The target is the DrrA1-3-like C-terminal domain-containing protein of Actinomycetes, annotated as a daunorubicin resistance ATP-binding protein. Its site centres on two strands, with flanking helices and loops. The binder, an 83-residue minibinder, brings one strand and two helices to it.

Target sequence: MGLIHHPPVLFLDEPTTGIDPAARADMWAEIADLARGGTTVLLTTHYLEEADQLADQVAIVDRGRVVATGTPDTLKSGLRGDAVVVELAPEADPAHAEAVLVRAGAREITGEARIFRARVDDGAQAVPAFLAALEQAGVPVAAITVARPSLDDVYLRHTGRTLVAA

Starting binder: SKKEEAINILEAILELLLKALEKGLLIIIIPQGDPEIARRVIKAMQEDQDDFDKAFEEYRKNGKDTKEIVAAFEKVMEKLRNQ

Computed backbone of the complex, before any changes:
């Protein structure tokens, strides 16, 4: 449903939840157009990509507390370094892999099953080091990649947990 | 305590808006578990939409004076305190 008027302020509660990707992109474009036209938009979302794409300002809320505020860029720039994502082979023991990664210098490790994400100072140096440590410990690895900081990483830094879709 | 959480969220929203009023997209990210606090805040603001419309129009007309916007936020906070 398109907007007929340009109100000075608009309050949206999870406006793209449950719609397909193409409809979500259209909604994002409409919201951006409203903001460009001078409308102040206050929007809630569980979709950190939505905040990353649209927000001029973000407030991160955890269990009823505001734990961080700022622009997406300012929040992400407060994270030093890179993320490294390690996907284990099916036969790997996740607890053993995690212990190896911690010992090798990984920080703020998160993960489920066979995929771990960790903060490092320099991903280009960390990838070879993690591979060597995991190989030395006999932990089979399916993939290891470097990822740029994201609002998911910001959420983890301030809350100690990942945001899980309902 | 849930009243206090809602008030804290509103205060943070107001602070952010005052920093970036010309073009503020404000995102509240709700952790899994109990999303109802942020939803209550947004719904309470939606119920006062006319007051916010007038407050933002006044801000734009009167040389960027934020007094009416602050007053609209304070009105919502008082309603939530009394619920």
């Amino acid at each position: 449903m398109g907007l007929i008027h340009h109100p000075p302020v608009l309050f949206l509660d999870e406006p793209t939840t449950g719609i397909d990707p193409a409809a979500r992109a259209d909604m994002w474009a409409e919201i951006a157009d409203l903001a460009r036209g001078g409308t102040t938009v206050l929007l809630t979302t569980h979709y950190l990509e939505e905040a990353d794409q649209l927000a001029d300002q973000v407030a991160i809320v955890d269990r009823g507390r505001v734990v961080a505020t700022g622009t997406p860029d300012t929040l992400k720039s407060g994270l030093r370094g890179d993320a490294v994502v390690v996907e284990l082979a099916p036969e790997a023991d996740p607890a053993h892999a995690e212990a190896v990664l911690v010992r090798a210098g990984a920080r703020e490790i998160t993960g489920e099953a066979r995929i771990f994400r960790a903060r490092v100072d320099d991903g280009a140096q960390a990838v070879p080091a993690f591979l060597a440590a995991l190989e030395q410990a006999g932990v089979p690895v399916a993939a290891i990649t470097v990822a740029r900081p994201s609002l998911d990483d910001v959420y983890l830094r301030h809350t100690g947990r990942t945001l899980v879709a309902a | 305590s849930k009243k206090e959480e809602a008030i804290n969220i509103l205060e943070a929203i107001l602070e952010l808006l005052l920093k970036a009023l010309e073009k503020g997209l404000l995102i509240i990210i709700i952790p899994q578990g109990d999303p109802e606090i942020a939803r209550r805040v947004i719904k309470a603001m939606q119920e006062d939409q006319d007051d916010f419309d007038k407050a933002f129009e006044e801000y734009r007309k009167n040389g960027k004076d934020t007094k009416e916007i602050v007053a609209a936020f304070e009105k919502v906070m008082e309603k939530l305190r009394n619920q």

All structures and effects on binding here are a prediction model's presumably reasonable guesses, not measurements. Each step makes substitutions in the binder and is compared with the parent sequence, the best design up to that point.

## Position 26

What does Leu26Ile do in the binder's strand?

It is predicted to be beneficial, and Ile26 enters the parent sequence. Both residues form backbone hydrogen bonds with target Val41 and Leu43, but isoleucine gives up leucine's packing against target Leu42 and Gln57. These contacts do not explain the gain, which may reflect the preference of β-branched residues for strands.

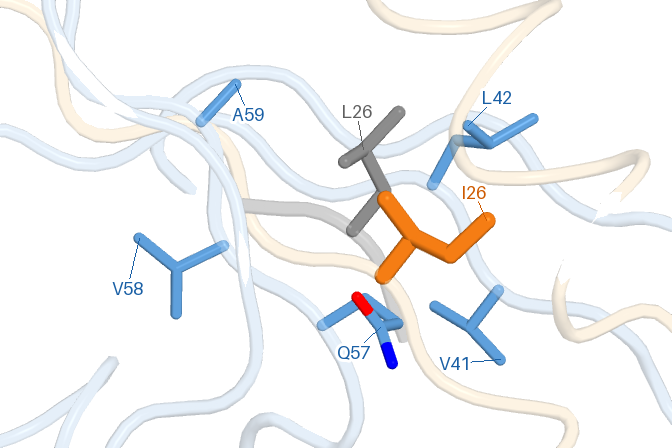
Leu26Ile near target Val41, Leu42 and Gln57, with the old side chain gray, the new one orange and target residues blue. These views use one predicted model apiece and draw its polar contacts as dashes; the discussion ignores those that don't recur across predictions.

## Positions 31 and 56

How does Pro31Ala fare together with Phe56Leu?

The pair is predicted to be strongly deleterious and is dropped. Pro31, in the strand, rests against target Val61, Asp62 and Tyr155, whereas alanine only grazes the surface. In the second helix, Leu56 keeps target Pro8 and Val9 but loses Thr40. The binder also shifts, and either substitution could be responsible.

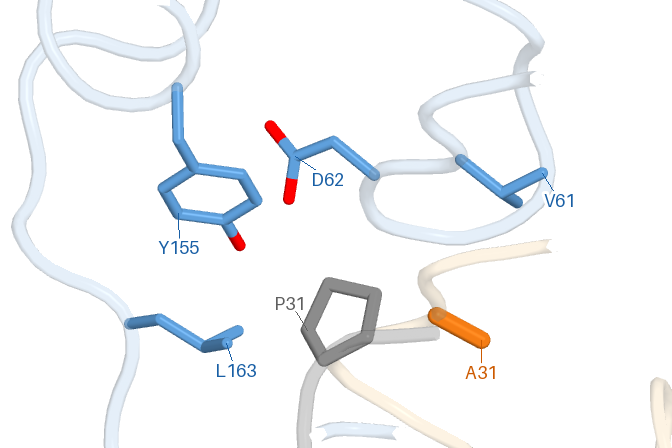
Pro31Ala beside target Val61, Asp62, Tyr155 and Leu163.

## Position 30

What follows from Ile30Thr, also in the strand?

The prediction is beneficial, so Thr30 is carried forward. Ile30 touches target Thr44 and Val61 and pairs its backbone with Thr45. Thr30 instead meets target Leu48, pairs with Ala59 and Val61, and adds a side-chain hydrogen bond to the Ala59 backbone.

The binder's strand changes register, with Ile26 now lying against target Ile31, Ala35, Leu54 and Ala55. The gain may come from this reseating as a whole.

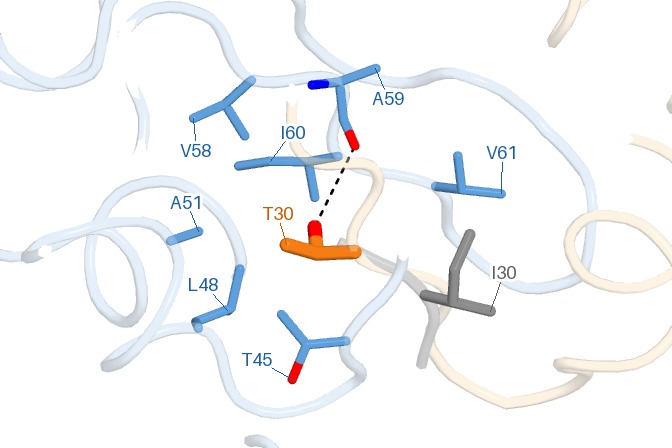
Ile30Thr among target Thr45, Leu48, Ala59 and Val61.

## Positions 26 and 27

What if the strand takes Ile26Leu and Ile27Asn?

Together they are predicted to be highly deleterious, and neither is kept. Position 26 leaves its hydrophobic pocket for target Leu42 and Gln57, returning to its starting register. Position 27 moves from target Leu42 to Leu43, Ala51 and Ala55. A polar amide probably suits that nonpolar patch poorly, though the two effects cannot be separated.

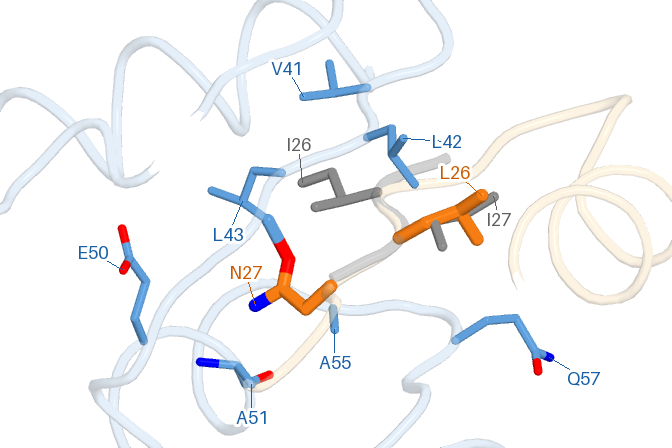
Ile26Leu and Ile27Asn near target Leu42, Leu43, Ala51, Ala55 and Gln57.

## Position 5

How does the charge reversal Glu5Lys play out in the first helix?

A strongly deleterious effect is predicted, so Glu5 stays. Glutamate touches target Gly64 and forms a salt bridge with Arg65. Lysine still touches Gly64 and hydrogen-bonds to the target's Arg63 backbone, but the bridge is gone. A positive charge beside two arginines is plausibly repelled.

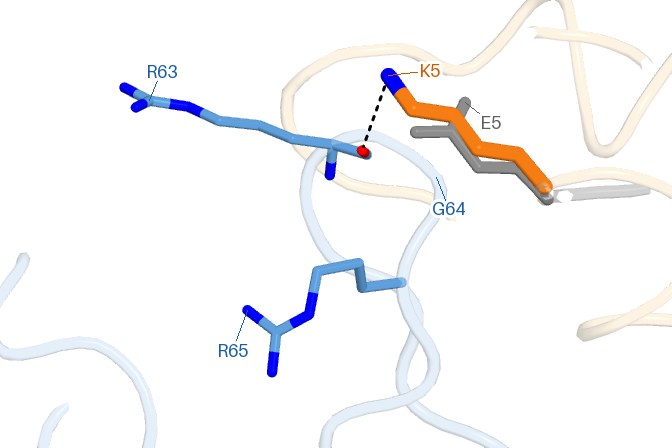
Glu5Lys by target Arg63, Gly64 and Arg65.

## Positions 9 and 16

What comes of Ile9Met with Leu16Ile, both in the first helix?

This step is predicted to be severely deleterious and is set aside. Ile9 sits against target Val61, which methionine hardly reaches. Ile16 keeps target Thr69 but trades Gln57 for Ala59. The binder moves, and its Ile26 loses target Ile31 and Ala35. Shape may matter here as much as hydrophobicity, but neither substitution is tested alone.

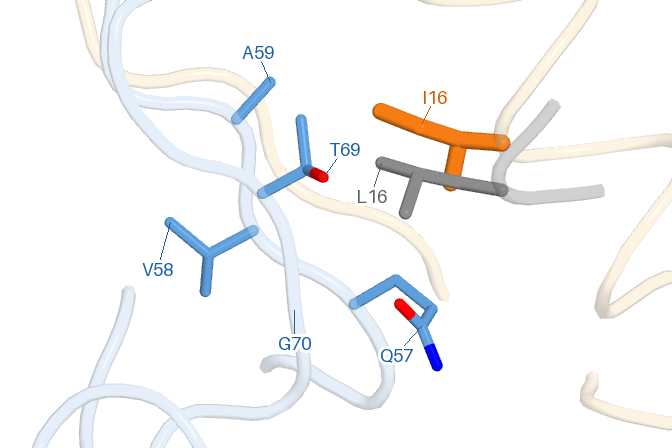
Leu16Ile near target Gln57, Ala59 and Thr69.

## Position 32

What does Gln32Met change at the end of the strand?

It is predicted to be neutral, and the parent sequence keeps Gln32. Glutamine hydrogen-bonds to the target's His46 backbone and touches Tyr155 and Leu163. Methionine lies against target His46, Leu48 and Tyr155, with the backbone pairing to Val61 and Arg63 intact. Nonpolar contact seems to compensate for the lost hydrogen bond.

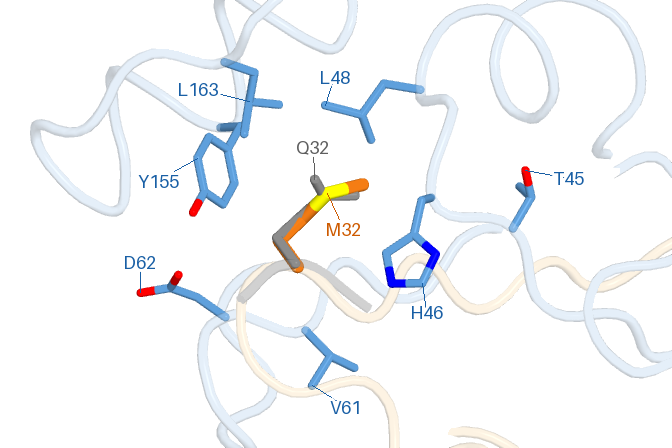
Gln32Met among target His46, Leu48, Tyr155 and Leu163.

## Positions 25 and 31

How do Leu25Glu and Pro31Ser work out in the strand?

The combination is predicted to be beneficial, and both join the parent sequence. Like leucine, Glu25 pairs with target Val41 and touches Asp56. Pro31, only loosely in contact in this register, gives way to a serine that pairs its backbone with target Thr45. Binder Ile29 gains target Thr44, while binder Thr30 loses its side-chain hydrogen bond.

Serine has the backbone NH that proline lacks, which may extend the pairing, but the credit belongs to the pair.

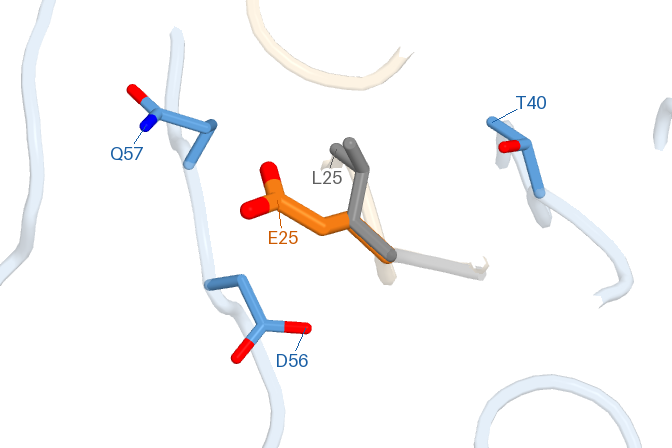
Leu25Glu near target Thr40, Asp56 and Gln57.

## Positions 56 and 57

What happens to the second helix with Phe56Asn and Glu57Leu?

The result is predicted to be deleterious, so both are discarded. Phe56 covers target Pro8 and Val9, while asparagine reaches only Pro8. Glu57 merely brushes target Pro8, and leucine finds no lasting partner. Reduced nonpolar cover at 56 is a possible cause, though it is not isolated.

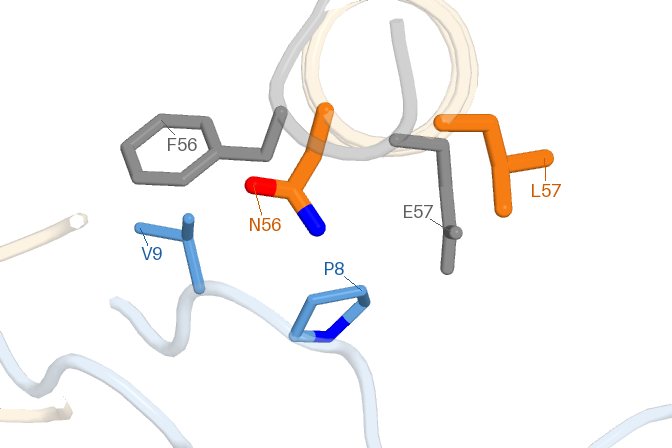
Phe56Asn and Glu57Leu beside target Pro8 and Val9.

## Position 13

What is the effect of Ile13Arg in the first helix?

It is predicted to be strongly deleterious, and Ile13 remains. Isoleucine nestles against target Leu42. With arginine, the binder cannot be placed reliably, so there are no new contacts to read. A long, charged side chain probably fits badly on this hydrophobic spot.

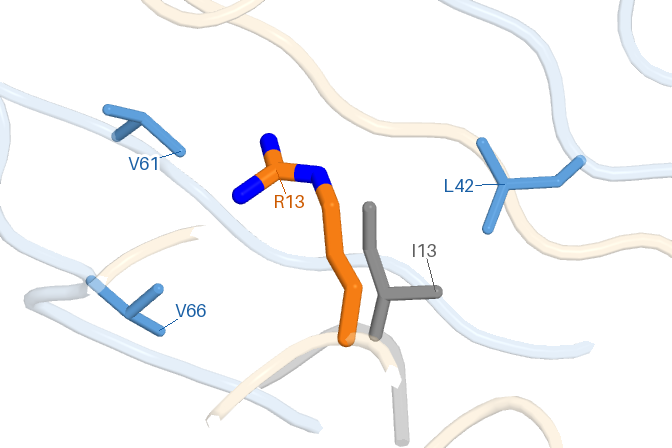
Ile13Arg near target Leu42, Val61 and Val66.

## Positions 30 and 52

Where does Thr30Ile, combined with Phe52Leu, lead?

The predicted effect is sharply deleterious, leaving the parent sequence unchanged. Ile30 keeps threonine's backbone pairing and target Leu48 contact, and adds Ala51, Val58 and Tyr155. In the second helix, Leu52 meets target Phe11 as phenylalanine does. Binder Leu16, however, loses target Gln57, Val58 and Ala59. The result agrees with the earlier preference for threonine, but Leu52 may contribute.

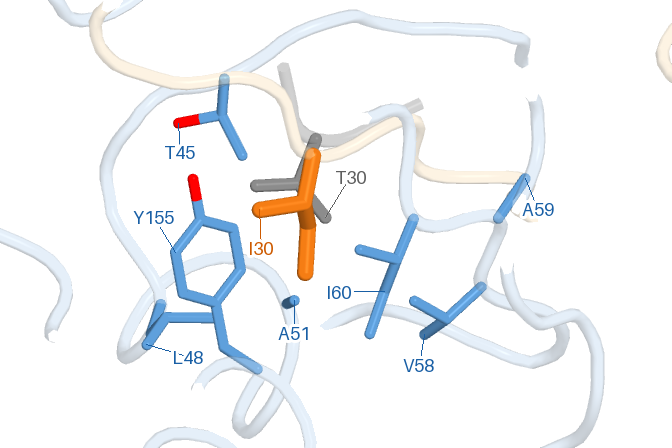
Thr30Ile among target Leu48, Ala51, Val58 and Tyr155.

## Position 45

How is Met45Phe received in the second helix?

It is predicted to be deleterious and is not retained. Methionine spans target Phe11 and Leu42, whereas phenylalanine touches only Phe11. A flexible chain may reach both more easily than a rigid ring.

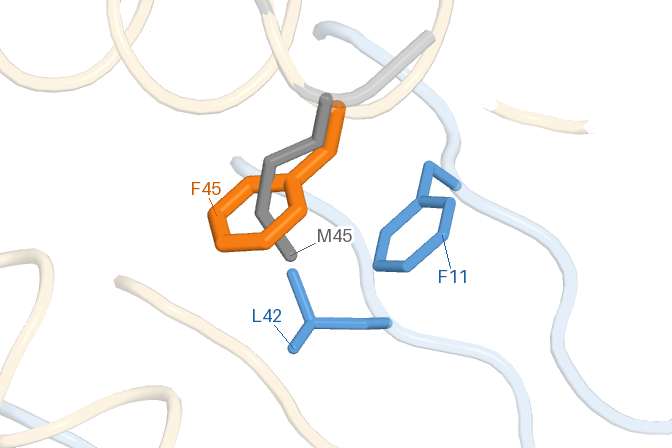
Met45Phe beside target Phe11 and Leu42.

## Position 56

What about Phe56Ile on its own?

The prediction is neutral, and Phe56 stays. Isoleucine covers the same target residues, Pro8 and Val9, so an aromatic ring appears unnecessary here. Elsewhere, the binder gains contacts with target Thr40 and loses some with Leu42 and Pro8.

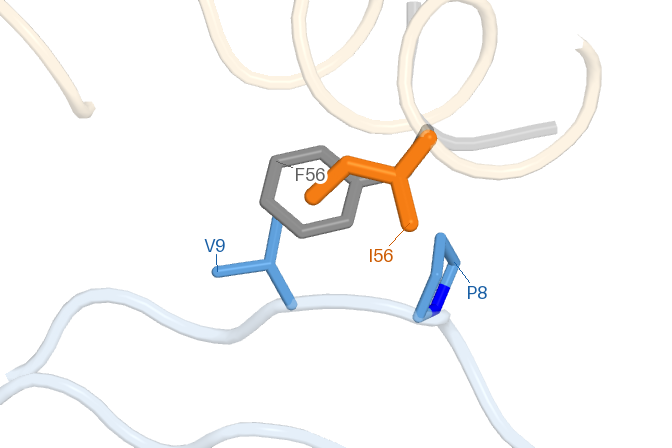
Phe56Ile beside target Pro8 and Val9.

## Position 23

What does Lys23Arg do in the loop before the strand?

This substitution is predicted to be neutral and is not adopted. Lysine skims target Thr40, and the arginine residue hydrogen-bonds to it through its backbone. The charge is unchanged, and this peripheral contact seems to count for little.

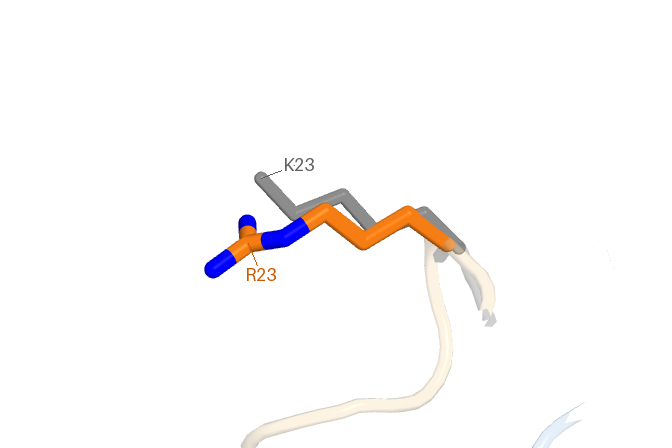
Lys23Arg, with no target residue close enough to be drawn.

## Position 29

What results from Ile29Phe in the strand?

A heavily deleterious effect is predicted, and Ile29 is retained. Phenylalanine preserves the backbone pairing with target Leu43 and Thr45 and the contact with Leu42, but swaps Thr44 for Ala59. Binder Leu16 loses target Gln57, Val58 and Ala59, suggesting that the ring crowds the first helix.

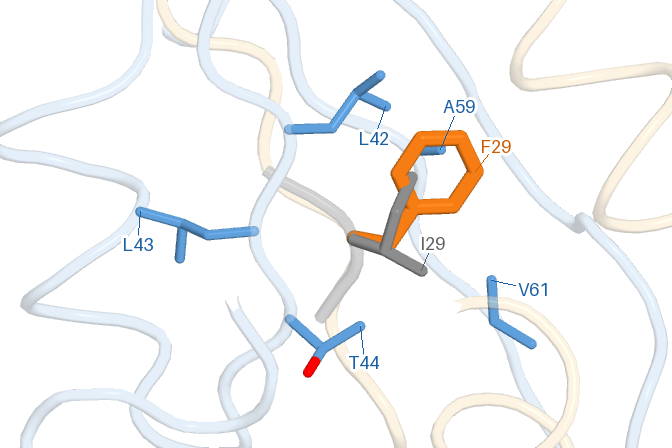
Ile29Phe among target Leu42, Thr44 and Ala59.

## What the target wants

The best design carries Leu25Glu, Leu26Ile, Ile30Thr and Pro31Ser. It is predicted to be far better than the start, with a confidently modelled interface.

Final binder: SKKEEAINILEAILELLLKALEKGEIIIITSQGDPEIARRVIKAMQEDQDDFDKAFEEYRKNGKDTKEIVAAFEKVMEKLRNQ

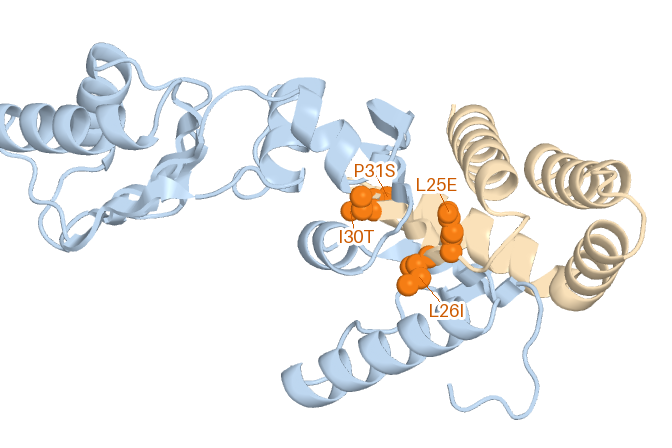
The final complex, with the target pale blue, the binder pale orange and side chains that differ from the start as orange spheres.

The predictions favor a binder strand, residues 25 to 32, that pairs with target Val41 to Thr45 on one side and Asp56 to Arg63 on the other. They favor isoleucines from 26 to 29, although Ile28 is never varied, and threonine at 30. Ser31 is favored in company with Glu25, and position 32 accepts glutamine or methionine.

In the first helix, they favor Glu5 near the target's arginines and aliphatic side chains at 9, 13 and 16. In the second, they favor flexible Met45 across target Phe11 and Leu42, and phenylalanine or isoleucine at 56 over target Pro8 and Val9. Binder Arg39 also forms a salt bridge with target Asp13, though its value is untested.

The predictions argue against a positive charge at 5 or 13 and a bulky ring at 29 or 45. Asparagine at 27 or 56 also looks unfavorable, on evidence from paired substitutions only.